Interviewer: What is the target?

Designer: It is the flagellar assembly protein FliW from Microbacterium, possibly just one domain of it. The binder is a nanobody.

Interviewer: The target sequence is: MTLPTASAPREERTESVSVRFVVPMPGLAPYTEFTLVSIGGAEGLYALRAVDADVRLFLVDAAVAAPGCRPSLPDVVRQDLGAADGEPLQTFVVANPAEDGVHVNLRAPVVMHARTGLATQVILDDQALPLRMRLEGTGGR

The starting nanobody is: QVQLQESGGGLVQAGGSLRLSCAASGNISSIEFWGWYRQAPGKEREFVAAILWDSFTRYADSVKGRFTISRDNAKNTVYLQMNSLKPEDTAVYYCASEPYEYWGQGTQVTVSS

Computed backbone of the complex, before any changes:
């Protein structure tokens, strides 16, 4: 088990977990093994780092990114994650920089089984969900 | 190897202002994430502010409206502008880059009443 490395006095609790994708996220083959690091106090912000590679994404908790937006997940998501009805799932969106701020794609959430860390990225069919939504507090407009 | 060095700490009266800087040196590639953290004596280190890329900022509730994080990419430097300082802000302030991969040695901020 590999823990995050720090050179300064350590926080009493570290919020990082192992994440394993059922299949690689689109565009990120062959990487399936990641560490998810909570950026403590930075509400809803996480770093997702591949184990043994220089691949890193930033994720935002979906409820923080888009309050009140609760898209239905296809039934296959729970099947792929081995999650019984009622077991908690955590949903994130990938944050991407652009010239006018930071954007997320609400049609492509990353869904993680909260207990096991098994995850999948899902492409949703809901045309009302934006492919490119600017996060609040990320610059003008 | 990347080294981070904070500066700008000191003693200040309540209501005053300080600006902290943290400069990165060494074998630097593009730094995406910067964070500021602080630790008061006998307490756990706590989050203060973060900036991701040029525009995504987050602040602890205790500092919102008083502190501003910013960065200068050409200098590989992050700043923390601290206004309306309170005795509760007294702590050693640390910068971090690339979520927890690199940390500075810290700079003391002391706010007297």
């Amino acid at each position: 088990m590999t823990l995050p490395t720090a050179s300064a006095p350590r926080e009493e609790r570290t919020e990082s977990v192992s994440v394993r994708f059922v299949v690689p996220m689109p565009g990120l083959a062959p990487y399936t093994e990641f560490t998810l690091v909570s950026i403590g106090g930075a509400e809803g912000l996480y770093a997702l780092r591949a184990v043994d590679a220089d691949v890193r994404l930033f994720l935002v908790d979906a409820a923080v990114a888009a309050p009140g937006c609760r898209p239905s997940l296809p039934d296959v998501v729970r099947q792929d994650l081995g999650a019984a009805d009622g077991e908690p799932l955590q949903t994130f969106v990938v944050a991407n920089p652009a010239e006018d701020g930071v954007h997320v794609n609400l049609r492509a959430p990353v869904v993680m089984h909260a207990r096991t860390g098994l995850a999948t990225q899902v492409i949703l069919d809901d045309q009302a969900l934006p492919l490119r939504m600017r996060l609040e507090g990320t610059g003008g407009r | 190897q990347v080294q981070l060095q904070e500066s700008g700490g000191g003693l200040v009266q309540a209501g005053g202002s300080l600006r902290l800087s943290c400069a990165a040196s060494g074998n630097i590639s593009s730094i995406e994430f910067w964070g500021w953290y602080r630790q008061a004596p006998g307490k756990e280190r706590e989050f203060v502010a973060a900036i991701l890329w040029d525009s995504f900022t987050r602040y602890a509730d205790s500092v919102k409206g008083r502190f501003t994080i910013s960065r200068d990419n050409a200098k590989n430097t992050v700043y923390l502008q601290m206004n309306s300082l309170k005795p509760e802000d007294t702590a050693v302030y640390y910068c971090a880059s690339e979520p927890y991969e690199y940390w500075g040695q810290g700079t003391q901020v002391t706010v007297s009443s």

Where is the site?

Designer: It spans target strands bearing V37, L45, R49, R56, F58 and V102, and nearby loops including I39 to E43 and L135 to T138. Numbering runs sequentially along each chain, with no antibody scheme. All structures and binding outcomes here are computed; none is measured.

Interviewer: Each round builds on the current lead, initially that starting nanobody. First is L52→F in the binder's CDR2, where leucine rests against target F58. What happens?

Designer: The modelled interaction gets weaker, so leucine stays. Phenylalanine adds target I39 and L45, but the pose shifts and binder W53 leaves target N96. The ring may be too bulky to fit without disturbing its neighbours.

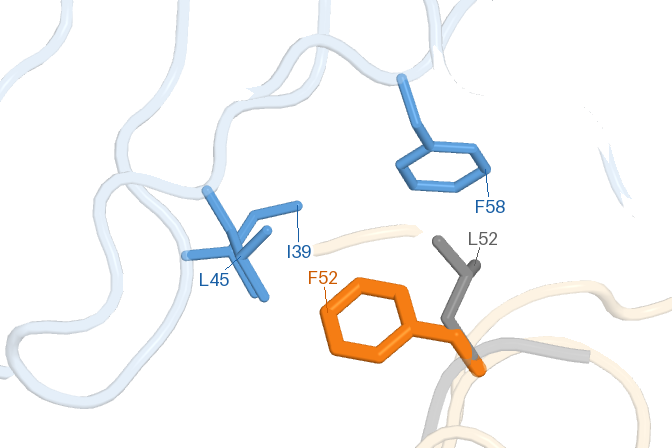
L52→F near target I39, L45 and F58, with the old side chain gray, the new one orange and target residues blue. Dashes in these pictures mark polar contacts in a single prediction; some don't hold up in repeat predictions, and the text doesn't count them.

Interviewer: Next come F56→R and P99→H. Binder F56 touches target L45, V102 and L135. P99, in CDR3, touches target I39, A47 and F58, and its backbone hydrogen-bonds to target R49.

Designer: The modelled interaction becomes much weaker, with no reliable pose, and both are dropped. Charge on a hydrophobic patch or the loss of proline's rigidity could be responsible.

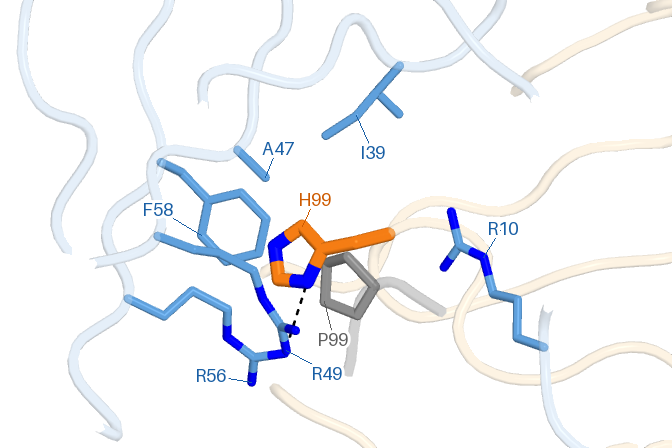
P99→H with target I39, A47, R49, R56 and F58.

Interviewer: What about L52→F again, at target F58, plus Y100→M? That CDR3 tyrosine contacts target V37 and hydrogen-bonds to the backbone of target G40.

Designer: The modelled interaction weakens, and neither is kept. F52 again adds target I39 and L45. Methionine retains target V37 but has no hydroxyl for G40, and binder P99 loses its bond to target R49. Since L52→F is unfavorable alone, methionine's share is unclear.

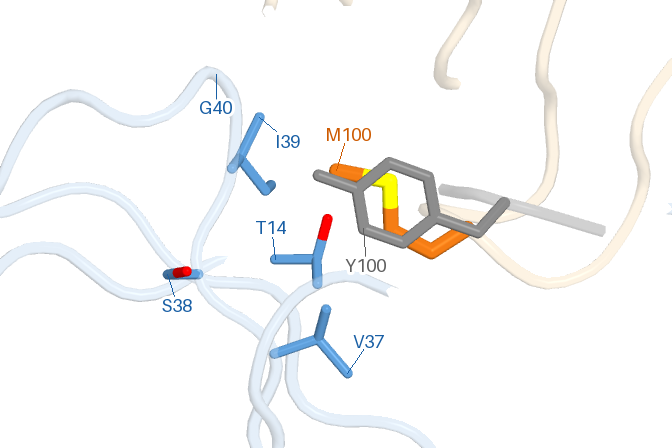
Y100→M with target V37, S38, I39 and G40.

Interviewer: Now W53→F and F56→L, both in CDR2. The tryptophan covers target F58, A95, N96, P97 and V102; the phenylalanine meets target L45, V102 and L135.

Designer: The modelled interaction gets stronger, and this becomes the current lead. F53 gives up only target N96, while L56 keeps the old partners and adds target G137. In the shifted pose, binder Y37 hydrogen-bonds to the backbone of target G40. Smaller hydrophobic side chains may seat the loop better, though neither can take the credit alone.

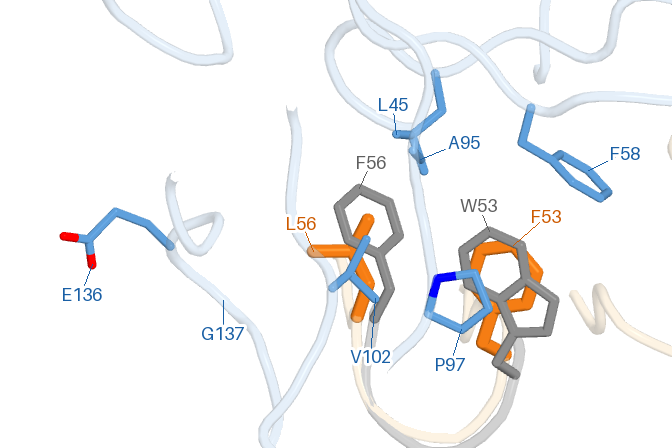
F56→L and W53→F with target L45, F58, A95, P97, V102 and G137.

Interviewer: How do F53→A and T57→I fare? Binder F53 lies against target F58, A95, P97 and V102, and T57 hydrogen-bonds to the backbone of target G137.

Designer: They make the modelled interaction far weaker and are discarded. Alanine reaches only target P97, and isoleucine merely grazes target G137 to G139. The pose moves, breaking binder E32's salt bridge to target R56. Lost hydrophobic cover and lost hydrogen bonds probably both matter.

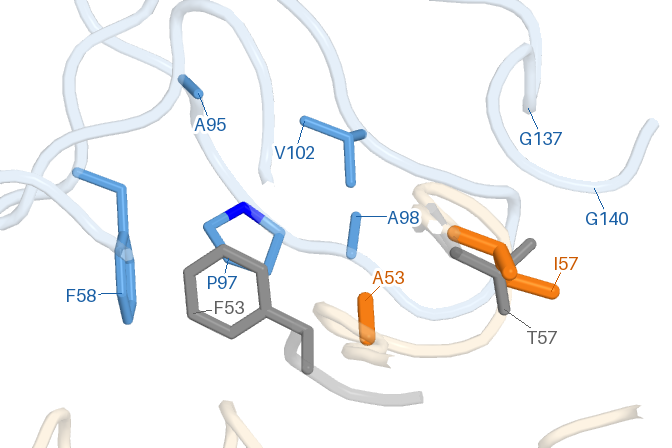
F53→A and T57→I with target F58, A95, P97, V102 and G137.

Interviewer: Then R58→E and Y100→V. The CDR2 arginine touches target A42 and bonds to the backbone of target E136; the tyrosine sits on target V37.

Designer: The result is a weaker modelled interaction, so the lead stands. Glutamate lands beside target E43, where like charges likely repel. Valine meets target T14 instead of V37, and the shifted pose costs binder T57 its backbone-to-backbone bond with target G137.

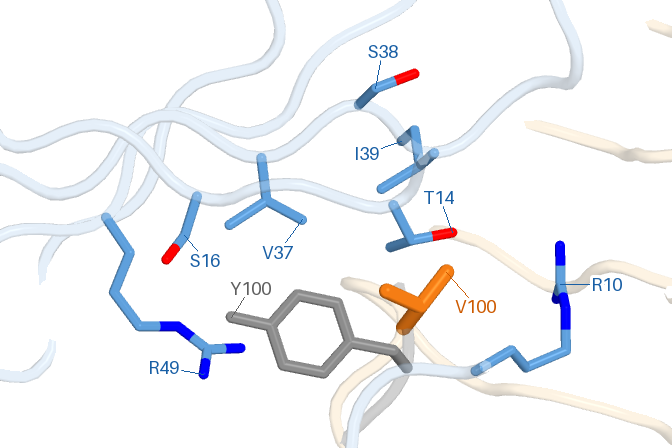
Y100→V with target T14, V37, S38 and I39.

Interviewer: And S55→G with P99→D? Binder S55 touches target T138 and shares a backbone hydrogen bond with G139, while the proline contacts target I39 and F58.

Designer: The modelled interaction is weaker, and both are set aside. Glycine only brushes the target. Aspartate forms a salt bridge with target R56 but abandons proline's hydrophobic contacts. A new charge pair apparently cannot offset those losses, and both loops may be floppier.

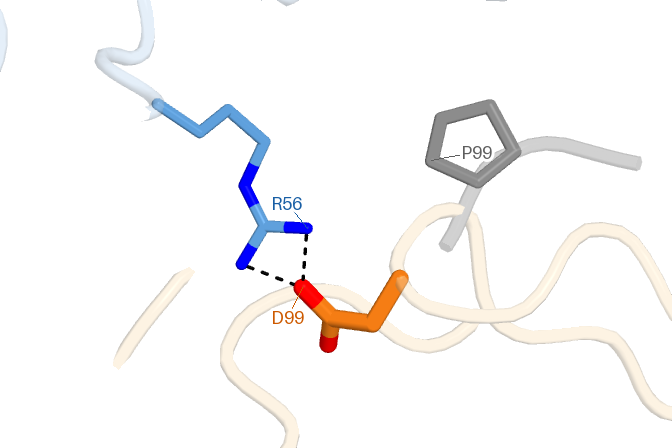
P99→D with target R56, the old binder laid onto the new pose.

Interviewer: Take E98→D and P99→W, in CDR3. The glutamate has a salt bridge to target R56, and the proline lies on target I39 and F58.

Designer: Here the modelled interaction weakens sharply, so neither carries forward. The shorter aspartate loses the bridge. Tryptophan spreads over target A47, R49, R56 and F58 but leaves I39, and its bulk may distort the loop.

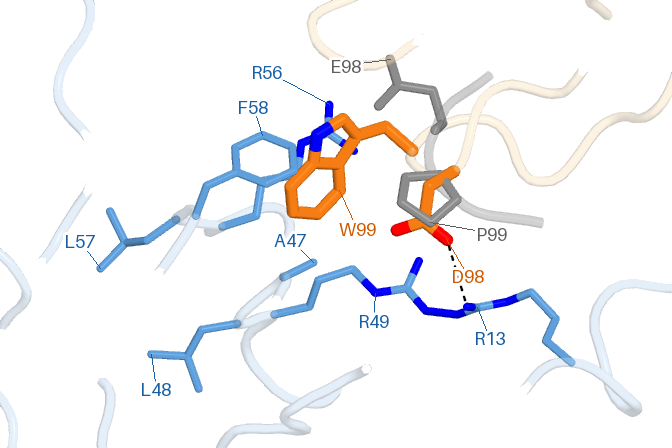
P99→W and E98→D with target A47, R49, R56 and F58, the old binder laid onto the new pose.

Interviewer: What does R58→Y do alone, replacing the arginine that contacts target A42 and the backbone of E136?

Designer: It strengthens the modelled interaction and joins the current lead. Tyrosine lies against target A42, L45 and G137. As the pose adjusts, binder L52 gains target L45, and binder T57 trades its bonds to target G137 for a backbone bond with T138. An uncharged ring seems to suit this largely nonpolar patch.

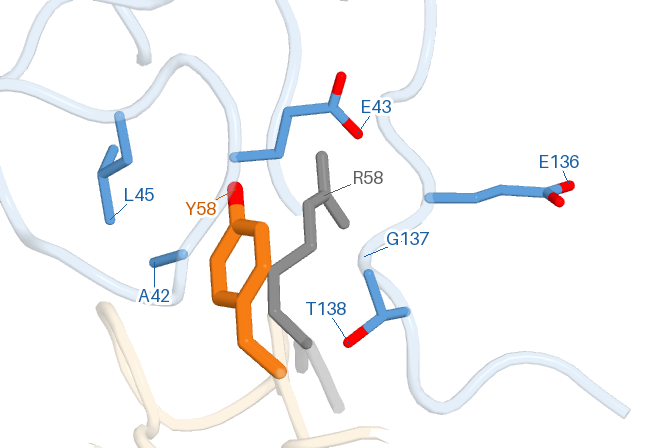
R58→Y with target A42, E43, L45, E136 and G137.

Interviewer: In CDR1 we have I28→T and E32→D. The isoleucine has no steady target contact; the glutamate bridges to target R56 and touches target F58.

Designer: The modelled interaction grows stronger, and both enter the current lead. Aspartate keeps the salt bridge and nestles against target R56, to which binder S30's backbone now hydrogen-bonds. The shorter acid may draw the loop closer. T28 still has no steady contact, but an indirect contribution cannot be excluded.

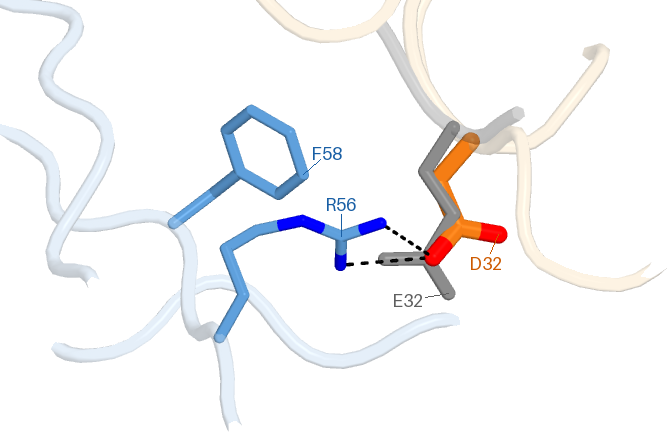
E32→D with target R56 and F58.

Interviewer: Consider F53→Q and P99→I. The ring covers target F58, A95, P97 and V102; the proline meets target I39 and F58 and bonds through its backbone to R49.

Designer: A far weaker modelled interaction follows, without a trustworthy pose, and the lead is unchanged. Polar glutamine plausibly suits that hydrophobic patch poorly, and isoleucine cannot constrain the backbone as proline does.

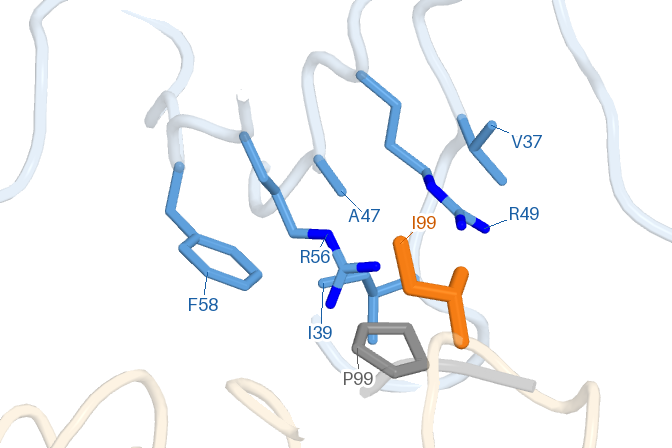
P99→I with target I39, A47, R49 and F58.

Interviewer: What of L56→K and Y58→V? Binder L56 contacts target V102 and L135 to G137, and Y58 contacts target A42 and L45.

Designer: The modelled interaction gets much weaker, and both are rejected. No dependable pose emerges, so any reason is tentative: lysine brings charge to a greasy surface, and valine lacks tyrosine's reach.

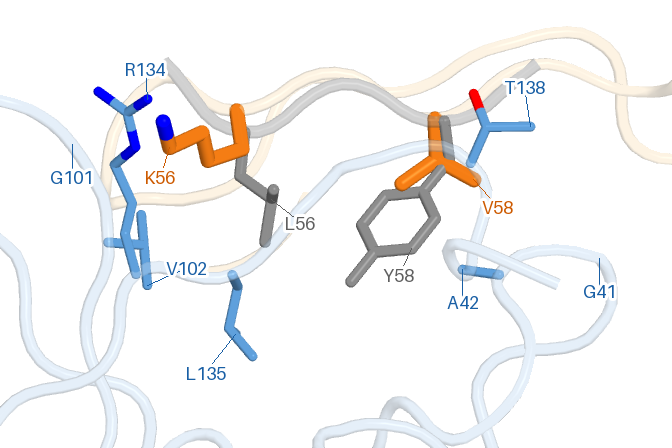
L56→K and Y58→V with target A42, V102 and L135, the variant laid onto the earlier design's pose.

Interviewer: Next are S55→V and Y58→D. The serine now just skims target G101 and V102, while the tyrosine rests on target A42 and L45.

Designer: They weaken the modelled interaction greatly and are not retained. Valine still only skims. Aspartate bonds to the backbone of target G41 but sits against target E43, and the shifted pose breaks binder T57's bond to target T138. As with glutamate earlier, repulsion is a likely contributor.

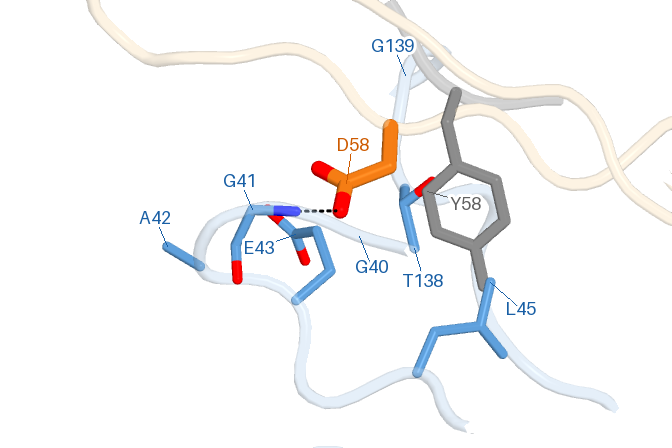
Y58→D with target G41, A42, E43 and L45.

Interviewer: How about F53→Y and E98→F? Binder F53 touches target F58, A95, P97 and V102. E98 has the salt bridge to target R56 and a backbone bond to target R49.

Designer: The modelled interaction stays about the same, so the lead remains. Tyrosine keeps those partners except A95. F98 exchanges its polar links for contact with target I39 and F58. New packing may compensate for the bridge, or the two substitutions may offset each other.

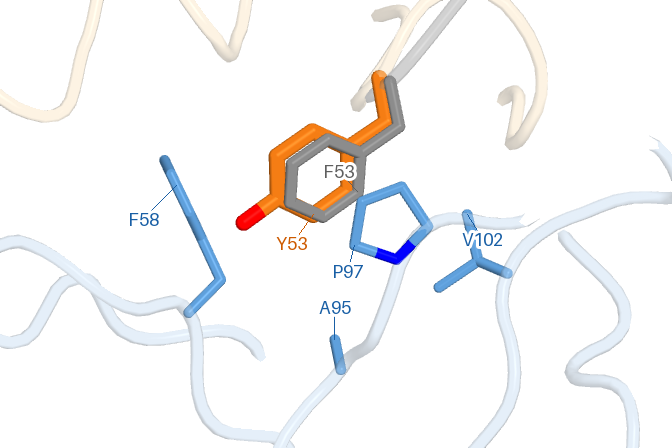
F53→Y with target F58, A95, P97 and V102.

Interviewer: F53→W and L56→F restore the starting residues. Binder F53 has that same patch around target P97, and L56 lies along target V102 and L135 to G137.

Designer: The modelled interaction turns far weaker, so the smaller pair stays. Tryptophan regains target N96, but F56 holds only target V102 and L135. The pose shifts, and binder S30 and T57 lose their backbone bonds. Together, the larger rings seem to keep the binder from settling in.

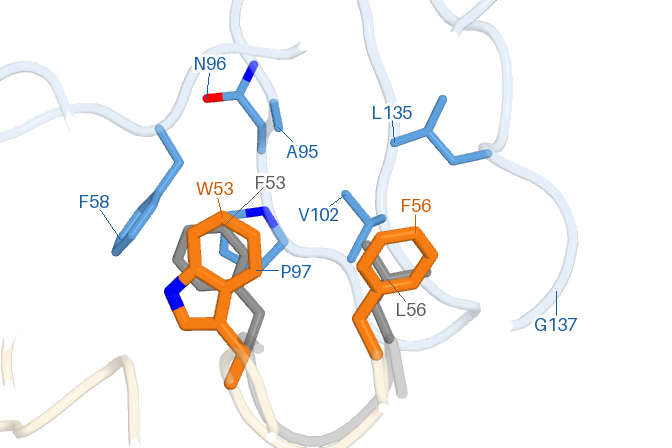
F53→W and L56→F with target F58, N96, P97, V102 and L135.

Interviewer: Now D32→Y and P99→M. The aspartate pairs with target R56; the proline touches target I39 and F58 and bonds to R49.

Designer: Much weaker is the verdict on the modelled interaction, and both go. Tyrosine touches target F58 but cannot form the salt bridge. Methionine lies on target V37, A47 and R49 instead, and both CDR3 backbone bonds to R49 vanish. Charge pairing and loop shape probably both suffer.

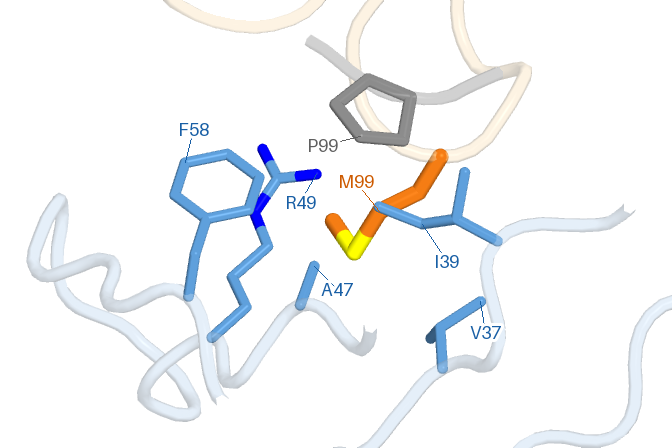
P99→M with target V37, I39, A47, R49 and F58.

Interviewer: And S30→D with D32→F? Both current residues engage target R56, serine through its backbone and aspartate through a salt bridge.

Designer: The modelled interaction gets weaker, leaving the lead in place. D30 sits near the like charge of target D54, and F32 scarcely reaches target F58. Neither holds target R56, which likely explains the decline.

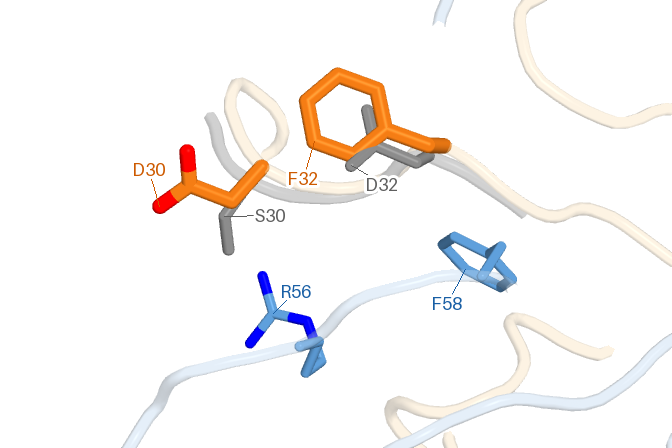
D32→F and S30→D with target R56 and F58.

Interviewer: What happens with L52→W and Y58→I? Binder L52 touches target L45 and F58, and Y58 touches target A42 and L45.

Designer: The modelled interaction is far weaker, with no credible pose, and neither is adopted. Tryptophan may crowd the spot, as phenylalanine seemed to, while isoleucine removes the flat ring beside target A42.

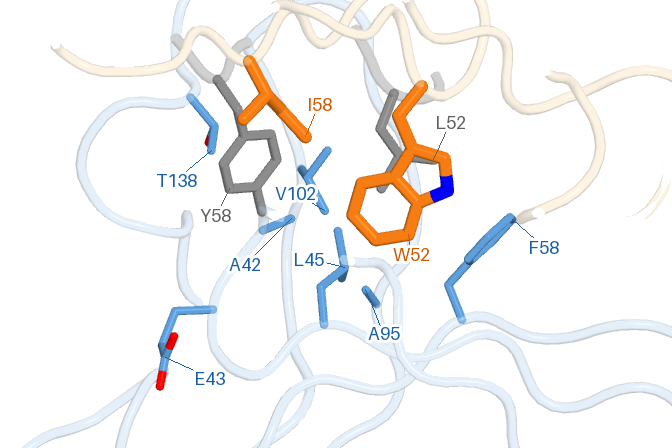
L52→W and Y58→I with target A42, L45 and F58.

Interviewer: Which design is best overall?

Designer: The one carrying I28→T, E32→D, W53→F, F56→L and R58→Y. Its modelled interaction is far stronger than the starting nanobody's, and its interface is confidently predicted.

Its sequence is: QVQLQESGGGLVQAGGSLRLSCAASGNTSSIDFWGWYRQAPGKEREFVAAILFDSLTYYADSVKGRFTISRDNAKNTVYLQMNSLKPEDTAVYYCASEPYEYWGQGTQVTVSS

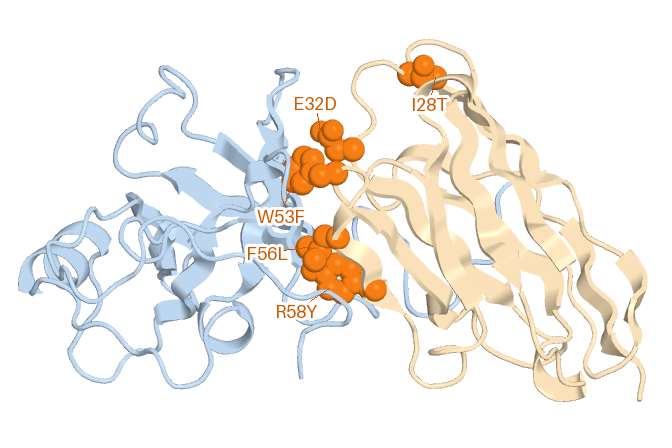
The whole final complex, target pale blue and binder pale orange, with side chains that differ from the start as orange spheres.

Interviewer: So what does this target want from a binder?

Designer: The predictions favor well-fitted hydrophobic side chains over target L45, F58, P97, V102 and L135: leucine at binder 52 and 56, phenylalanine or perhaps tyrosine at 53, and tyrosine at 58. They favor a short acid at binder 32 for target R56, and proline at 99, against target I39 and F58. Binder Y100 covers target V37, and backbone bonds from binder S30, T57 and CDR3 secure the edges. Binder E98's salt bridge may be replaceable.

Though mostly drawn from paired substitutions, the predictions argue against aromatics at binder 32 or 52, tryptophan at 53 together with phenylalanine at 56, tiny or polar aliphatic residues at 53, positive charge at 56, replacing P99, and acids facing target E43 or D54.